Mutating a minibinder against a Paenibacillus thioredoxin family protein

The target was a thioredoxin family protein from Paenibacillus: MRERNQQELRRDIWEGCRLAVLVYTPMCGTCAVAKKMLEIVGHMLQEDIIVQSNINTIPDLVQEYRISSVPALLLFNGESSEPKVIYKMESVQNLLEQIRGVCR

Starting binder: GKFFSERARRFFEKLYDFLKRAGPKNPRELRELFKEFYEKYLEEEGEEIEEEVRDILEVLYDDLERGRISIERVFRFLRFIIRLLAA

Predicted complex (target, then binder):
């Protein structure tokens, strides 16, 4: 899973990329579980749109999108700079449905 | 969320071996083999498969039914998930 910092994310968002961003911290058990789920989901997708970002490297985006906890999944549909934000990493099936739904 | 277990890894290993030996020629045959394996697995194990494993199987079955995944990609996915769960 590719790592993105704040500048890289801002560029991707500005360019209108479809993106799923896992926001995490190091040494976070629930983040590690979310990452495994998303690696499985990413292997089911035809496009490589899932990236991860250490919350400490994206302070302006954290404030802008009001990210309140980790893990958080930000879904960008490529049309709006405002993501759908998901905090509940319920299942591989649910995450896959959510990510596929971003591209409606 | 739950960590995947050693039981989950063994399930996917058995499934992979079963499908590889059967050698399905098309997605319909592969879907039928999924059902056959699942029934046999439940009979042999005596208890239900883990929820996370069942979710993955349902996604694979649905993708096969709708033509979103090929046989080759199913085998590639199974090799990937076995490696992921072994780590």
């Amino acid at each position: 899973m590719r790592e993105r910092n704040q500048q890289e994310l801002r560029r991707d968002i500005w360019e209108g990329c479809r993106l799923a961003v896992l926001v995490y911290t190091p040494m976070c058990g629930t983040c590690a579980v979310a990452k495994k789920m998303l690696e499985i989901v990413g292997h089911m997708l035809q496009e490589d749109i899932i990236v991860q970002s250490n919350i400490n490297t994206i302070p302006d985006l954290v404030q802008e999108y009001r990210i309140s906890s980790v893990p958080a999944l930000l879904l960008f549909n490529g049309e709006s700079s405002e993501p759908k934000v998901i905090y509940k990493m319920e299942s591989v099936q649910n995450l896959l449905e959510q990510i596929r739904g971003v591209c409606r | 969320g739950k960590f995947f277990s050693e039981r989950a890894r063994r399930f996917f290993e058995k499934l992979y071996d079963f499908l590889k030996r059967a050698g399905p020629k098309n997605p319909r045959e592969l879907r039928e083999l999924f059902k056959e394996f699942y029934e046999k697995y439940l009979e042999e194990e005596g208890e239900e498969i883990e929820e996370e494993v069942r979710d993955i199987l349902e996604v694979l079955y649905d993708d096969l039914e709708r033509g979103r995944i090929s046989i080759e990609r199913v085998f590639r996915f199974l090799r990937f998930i076995i490696r992921l769960l072994a780590a």

Every structure and outcome here was computed, so a better or worse design reflects a prediction and not a laboratory measurement.

Round 1. The combination F3P, R68E, F77S and L84F was predicted to impair binding. In the starting binder, F3 had rested on target V33, L84 on I40, and F77 across I40, H43 and M44, while R68 sat near the like-charged target R100. The variant could not be placed reliably. Losing the rings at binder positions 3 and 77 may have outweighed any relief of charge repulsion, and the starting design was kept.

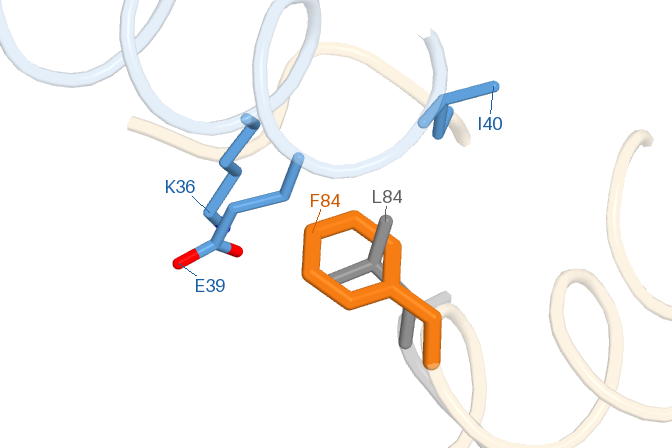
Binder L84F beside target K36, E39 and I40, with the old side chain in gray, the new one in orange and target residues in blue. Throughout, dashed lines are the polar contacts of just the one model drawn; the text follows the consensus of the predictions, so the two can differ.

Round 2. V59I, D63L and F77Y were predicted to impair binding and were dropped. On binder helix 3, V59 had packed against target M44, Q93 and L96, and D63 had formed a salt bridge with target R100. Leucine cannot make that charge pair, and tyrosine added a hydroxyl to a ring lying on a largely nonpolar patch. Either could have hurt, but no dependable complex emerged to show which.

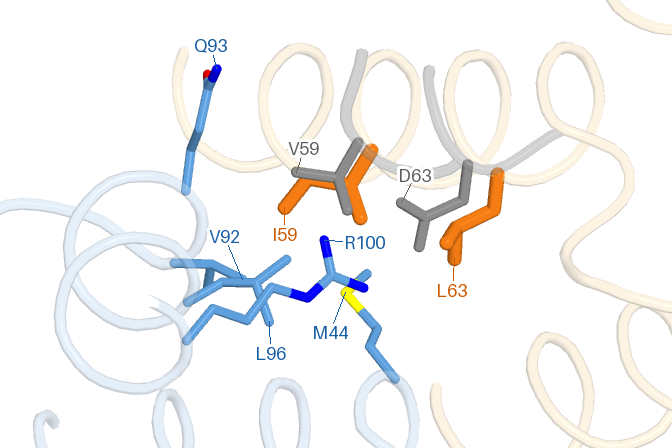
Binder V59I and D63L with target M44, V92, Q93, L96 and R100.

Round 3. With D62N and I81L, binding was predicted to improve, and this became the best design so far. Binder position 62 went from no stable contact to grazing target Q93. L81, on helix 4, covered target I40 as isoleucine had, and binder D63 gained packing against target M44. Leucine generally suits a helix better than isoleucine and may have seated this face more comfortably, though the mutations were not tested separately.

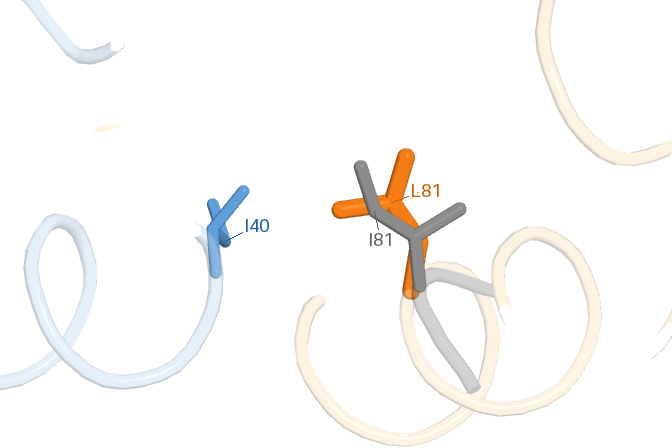
Binder I81L next to target I40.

Round 4. F80I and L81E were predicted to impair binding severely and were discarded. Binder F80 had lain against target E39 and H43, and L81 against I40. The variant's position on the target was uncertain. Glutamate probably put a charge where I40 needed a nonpolar partner, while isoleucine offered less surface than the ring it replaced.

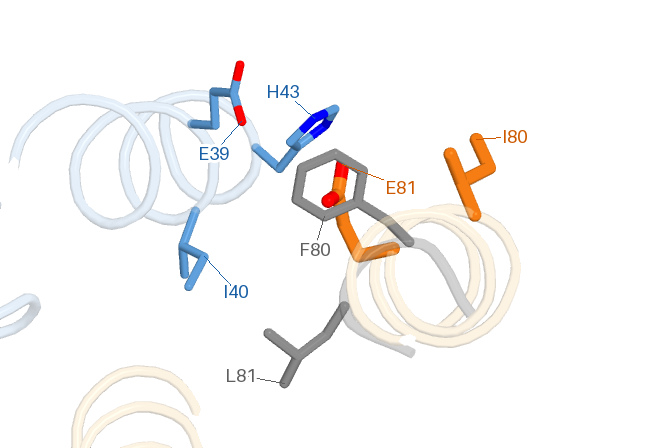
Binder F80I and L81E with target E39, I40 and H43.

Round 5. N62E, R73Q, F77D and F80D came next, and were predicted to impair binding greatly. Binder N62 and R73 had made only glancing contacts, but F77 and F80 together had covered target E39, I40, H43 and M44. No reliable binding mode was found, and the set was dropped. The likeliest cause was swapping those rings for short acids, which are costly to bury and could repel target E39.

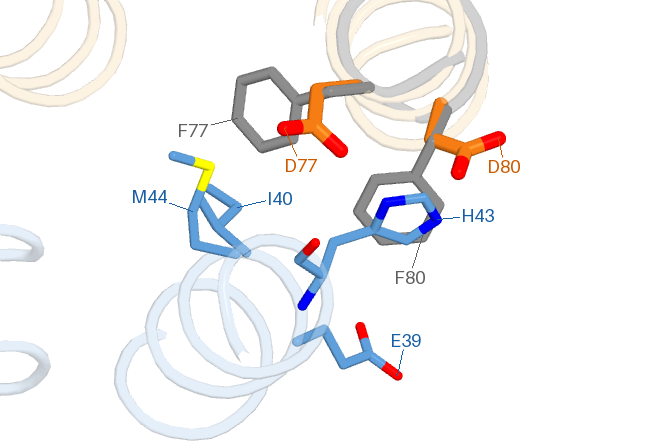
Binder F77D and F80D, laid onto the earlier design's pose, with target E39, I40, H43 and M44.

Round 6. L60M, N62G and L81R were predicted to impair binding sharply, so none was kept. Binder L60 had packed on target M44 and L81 on I40, and the variant had no well-defined placement. With glutamate and now arginine at 81, the I40 patch seemed to dislike either charge, although glycine at 62 could also have loosened helix 3.

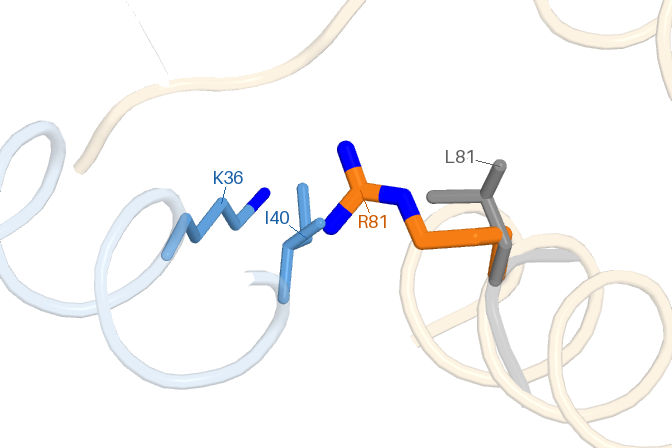
Binder L81R, laid onto the earlier design's pose, with target K36 and I40.

Round 7. N62S and I69L left predicted binding about the same. Serine lost the binder's faint touch on target Q93 from position 62, and leucine, in the loop between helices 3 and 4, only brushed target M44 where I69 had packed against it. Neither contact appeared to carry much weight. The round 3 design stayed in place.

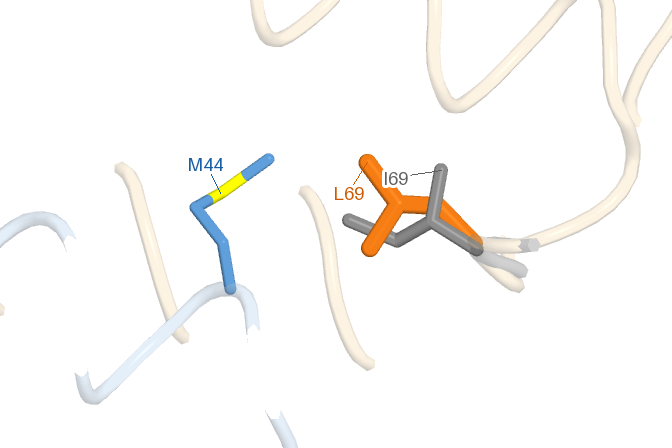
Binder I69L next to target M44.

Round 8. The pair F3I and V59I was predicted to impair binding and was set aside. Binder F3 had covered target V33, M37 and V92, whereas I3 lay against K36 and M37. I59 added target V92 to valine's contacts, but binder D55 lost its hydrogen bonds to the backbone of target V92 and Q93, and D63 left M44. Extra bulk at 59 may have nudged helix 3 out of position.

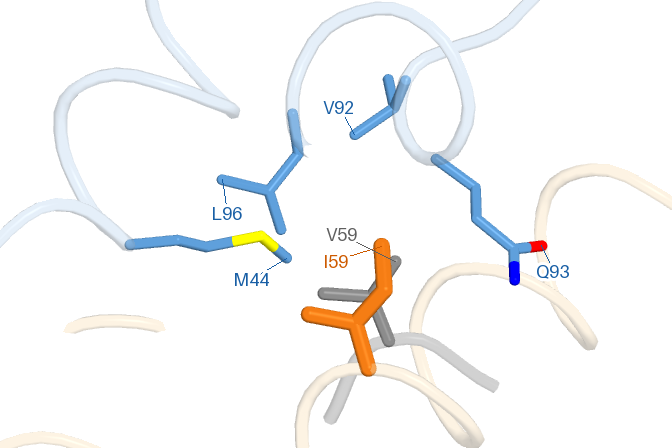
Binder V59I among target M44, V92, Q93 and L96.

Round 9. G1N, E58I, F80Y and L84M were together predicted to impair binding. Binder position 1 stayed clear of the target, 58 still grazed target Q93, and M84 kept the I40 contact. Y80 held target H43 but lost E39. Binder R73 gained a hydrogen bond to the backbone of target L45, yet D55 again lost its backbone bonds and D63 its M44 packing. That trade looked unfavorable, and the variant was dropped.

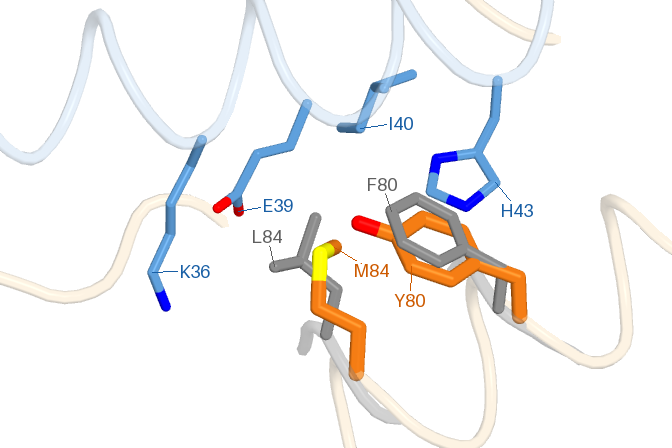
Binder F80Y and L84M with target K36, E39, I40 and H43.

Round 10. For D55E and A87P, the prediction was impaired binding, and both were left behind. Binder D55 had hydrogen-bonded to the backbone of target V92 and Q93, while E55 merely packed against Q93. The longer side chain probably overshot those backbone groups. P87 lost a slight touch on target K36. Binder L60 and D63 also came off target M44, although I56 moved onto it and F3 reached I40.

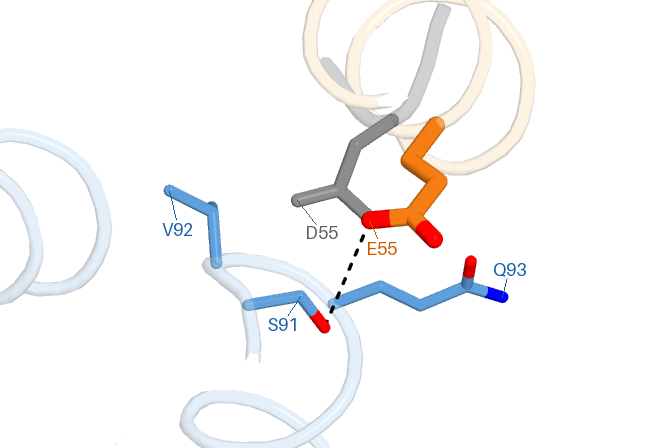
Binder D55E with target S91, V92 and Q93.

Round 11. F4Q, R68K, F77H and F80L were predicted to impair binding heavily and were rejected. Binder F4 and F77 had both covered target I40, F80 had lain on E39 and H43, and R68 had leaned on R100. The variant could not be docked with confidence. Glutamine and histidine are much more polar than phenylalanine, so the binder probably lost much of its nonpolar cover for I40.

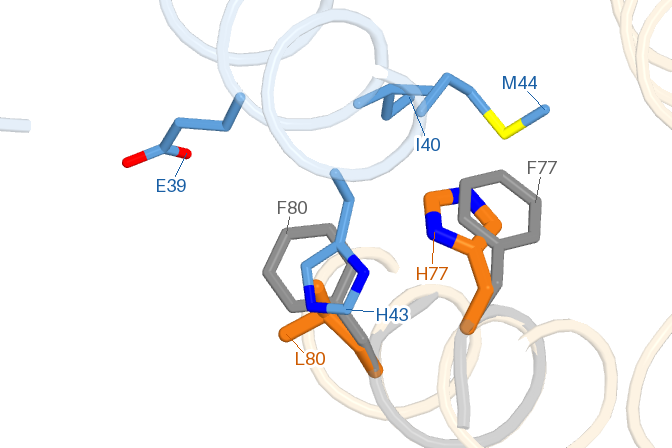
Binder F77H and F80L, laid onto the earlier design's pose, with target E39, I40, H43 and M44.

Round 12. F3Y, E51P and D63E were predicted to improve binding greatly, giving a new best design so far. Binder Y3 kept target V33 and M37 but released V92, which binder V59 picked up. E63 preserved the salt bridge with target R100 while leaving M44, and binder L84 gained target K36. P51 had no lasting target contact. Glutamate's reach or proline's rigidity may have helped, but these modest contact changes did not explain so large a gain.

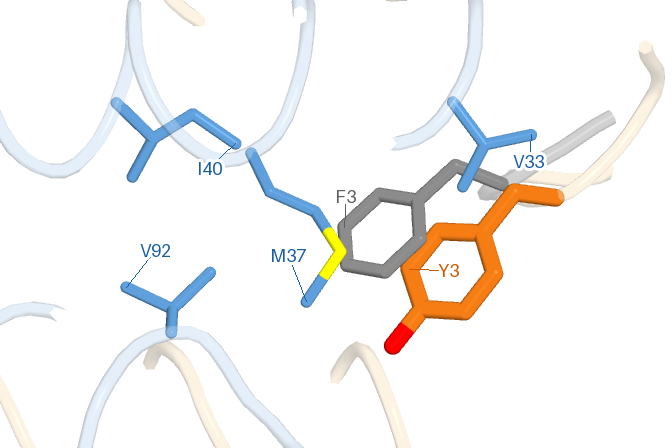
Binder F3Y with target V33, M37, I40 and V92.

Round 13. K2G and E52P made essentially no difference to predicted binding. Neither binder position, one in the N-terminal loop and the other in helix 3, contacted the target consistently before or after, which probably explained the tolerance. The round 12 design was retained.

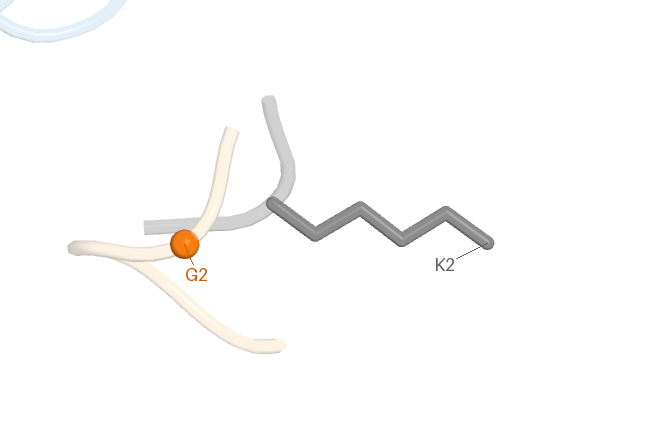
Binder K2G, with no target residue close enough to be drawn.

Round 14. D55Q, I69F, F80E and L84I were predicted to impair binding and were not adopted. Binder Q55 only skimmed target S91 and Q93, without aspartate's backbone hydrogen bonds. E80 kept target H43 but lost E39 and I40. F69 stayed on target M44, I84 added E39, and binder R73 and A87 gained hydrogen bonds to the target. Those additions apparently could not make up for the losses at 55 and 80.

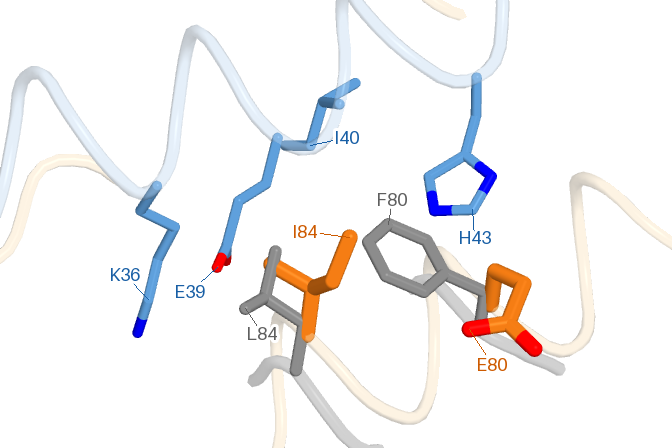
Binder L84I and F80E with target K36, E39, I40 and H43.

Round 15. D55N, E58W and R76M were predicted to impair binding severely and were dropped. Binder N55 kept both backbone hydrogen bonds and added another to target Q93, but stopped packing on S91 and V92. W58 only grazed Q93, and position 76 remained off the target. Binder V59 lost target V92, and I69 lost M44. Aspartate's charge may have mattered beyond its shape, though the contacts left the size of the decline unexplained.

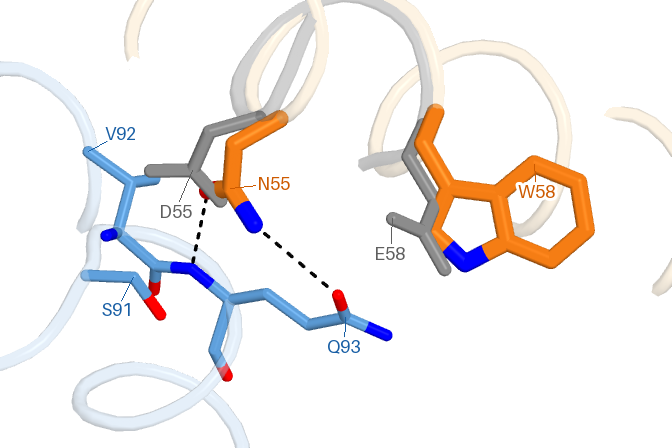
Binder D55N and E58W with target S91, V92 and Q93.

Round 16. N26S, V59T, I69M and A87Q were predicted to improve binding, and all were carried forward. Binder T59 kept valine's contacts with target M44, V92 and Q93, and E63 gained target L96. S26 had no stable contact, M69 loosened its hold on target M44, and Q87 brushed K36 as alanine had. Threonine is about valine's size but carries a hydroxyl, which plausibly suited a spot beside polar Q93, although its effect was not isolated.

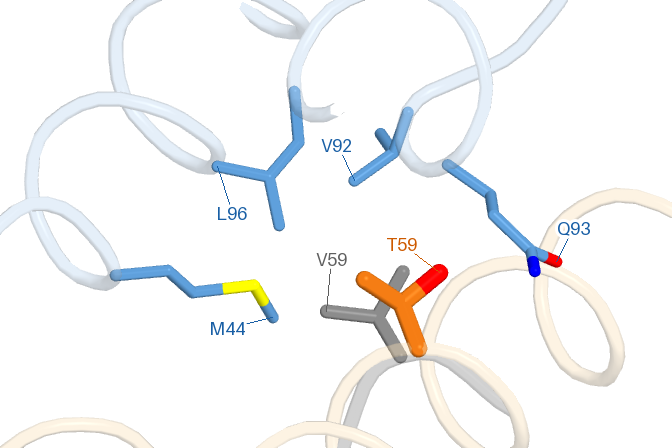
Binder V59T among target M44, V92, Q93 and L96.

Round 17. I56M, N62Q and R73A were predicted to impair binding, leaving the round 16 design ahead. Binder M56 packed more firmly on target M44 and V92, but D55 and T59 lost their V92 packing, perhaps crowded out. Q62 still just touched target Q93. Alanine at 73 removed arginine's hydrogen bonds to the backbone of target H43 and L45, another possible cost.

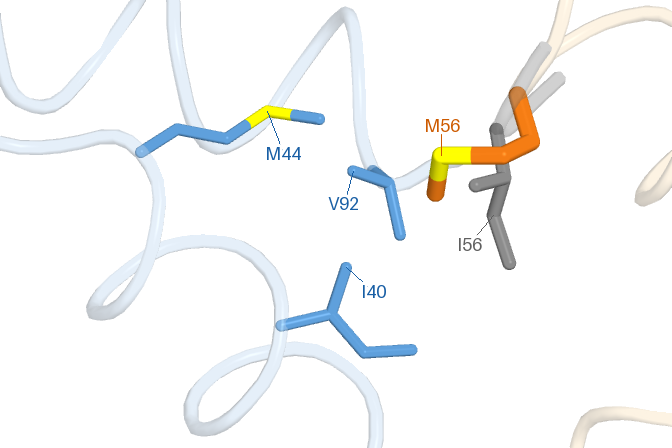
Binder I56M with target I40, M44 and V92.

Round 18. With F4Y and L84F, binding was predicted to improve, and both were kept. Binder Y4 stayed on target I40, while F84 spread from leucine's I40 contact onto K36 and E39. Binder Y3 lost target M37, and F80 lost E39. The broad ring at 84 may have covered the nonpolar stems of those charged target residues. L84F had also appeared in round 1, which suggested that its companions caused that setback.

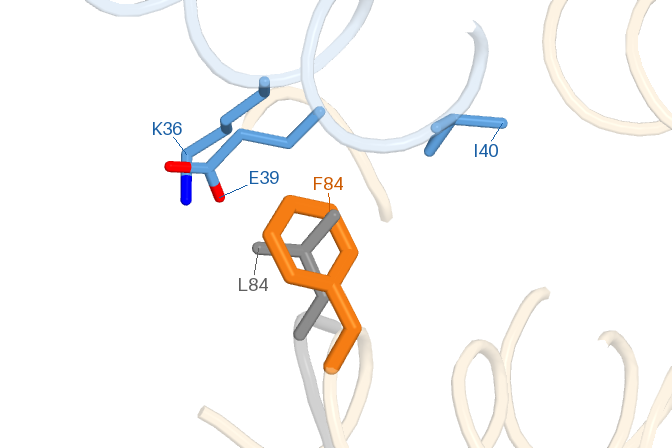
Binder L84F with target K36, E39 and I40.

The round 18 design was the best overall, with a confidently modelled interface and far better predicted binding than the start. It carried F3Y, F4Y, N26S, E51P, V59T, D62N, D63E, I69M, I81L, L84F and A87Q.

Final binder: GKYYSERARRFFEKLYDFLKRAGPKSPRELRELFKEFYEKYLEEEGEEIEPEVRDILETLYNELERGRMSIERVFRFLRFLIRFLAQ

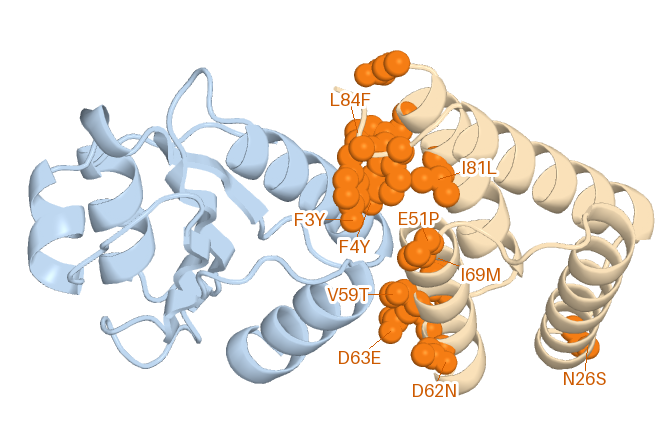
The whole final complex, with the target in pale blue, the binder in pale orange and side chains that differ from the start as orange spheres.

For this target, the predictions favored broad nonpolar cover over I40 and its neighbors K36, E39, H43 and M44. The binder supplied it with phenylalanines at 77, 80 and 84, leucine at 81 and isoleucine at 56, while aromatic residues at 4 and 3 covered target I40 and V33. Along helix 3, the predictions favored aspartate at 55 to hydrogen-bond with the backbone of target V92 and Q93, and glutamate at 63 to pair with R100 and pack on L96. Between them, a compact threonine at 59 packed on target M44, V92 and Q93 and, in the final model, also hydrogen-bonded to the Q93 backbone.

The predictions disfavored a charge at binder position 81, a larger side chain at 59, and every replacement tried for D55, F77 or F80, even close chemical relatives. Because mutations always came in groups, these preferences were inferred from recurring patterns and not established one residue at a time.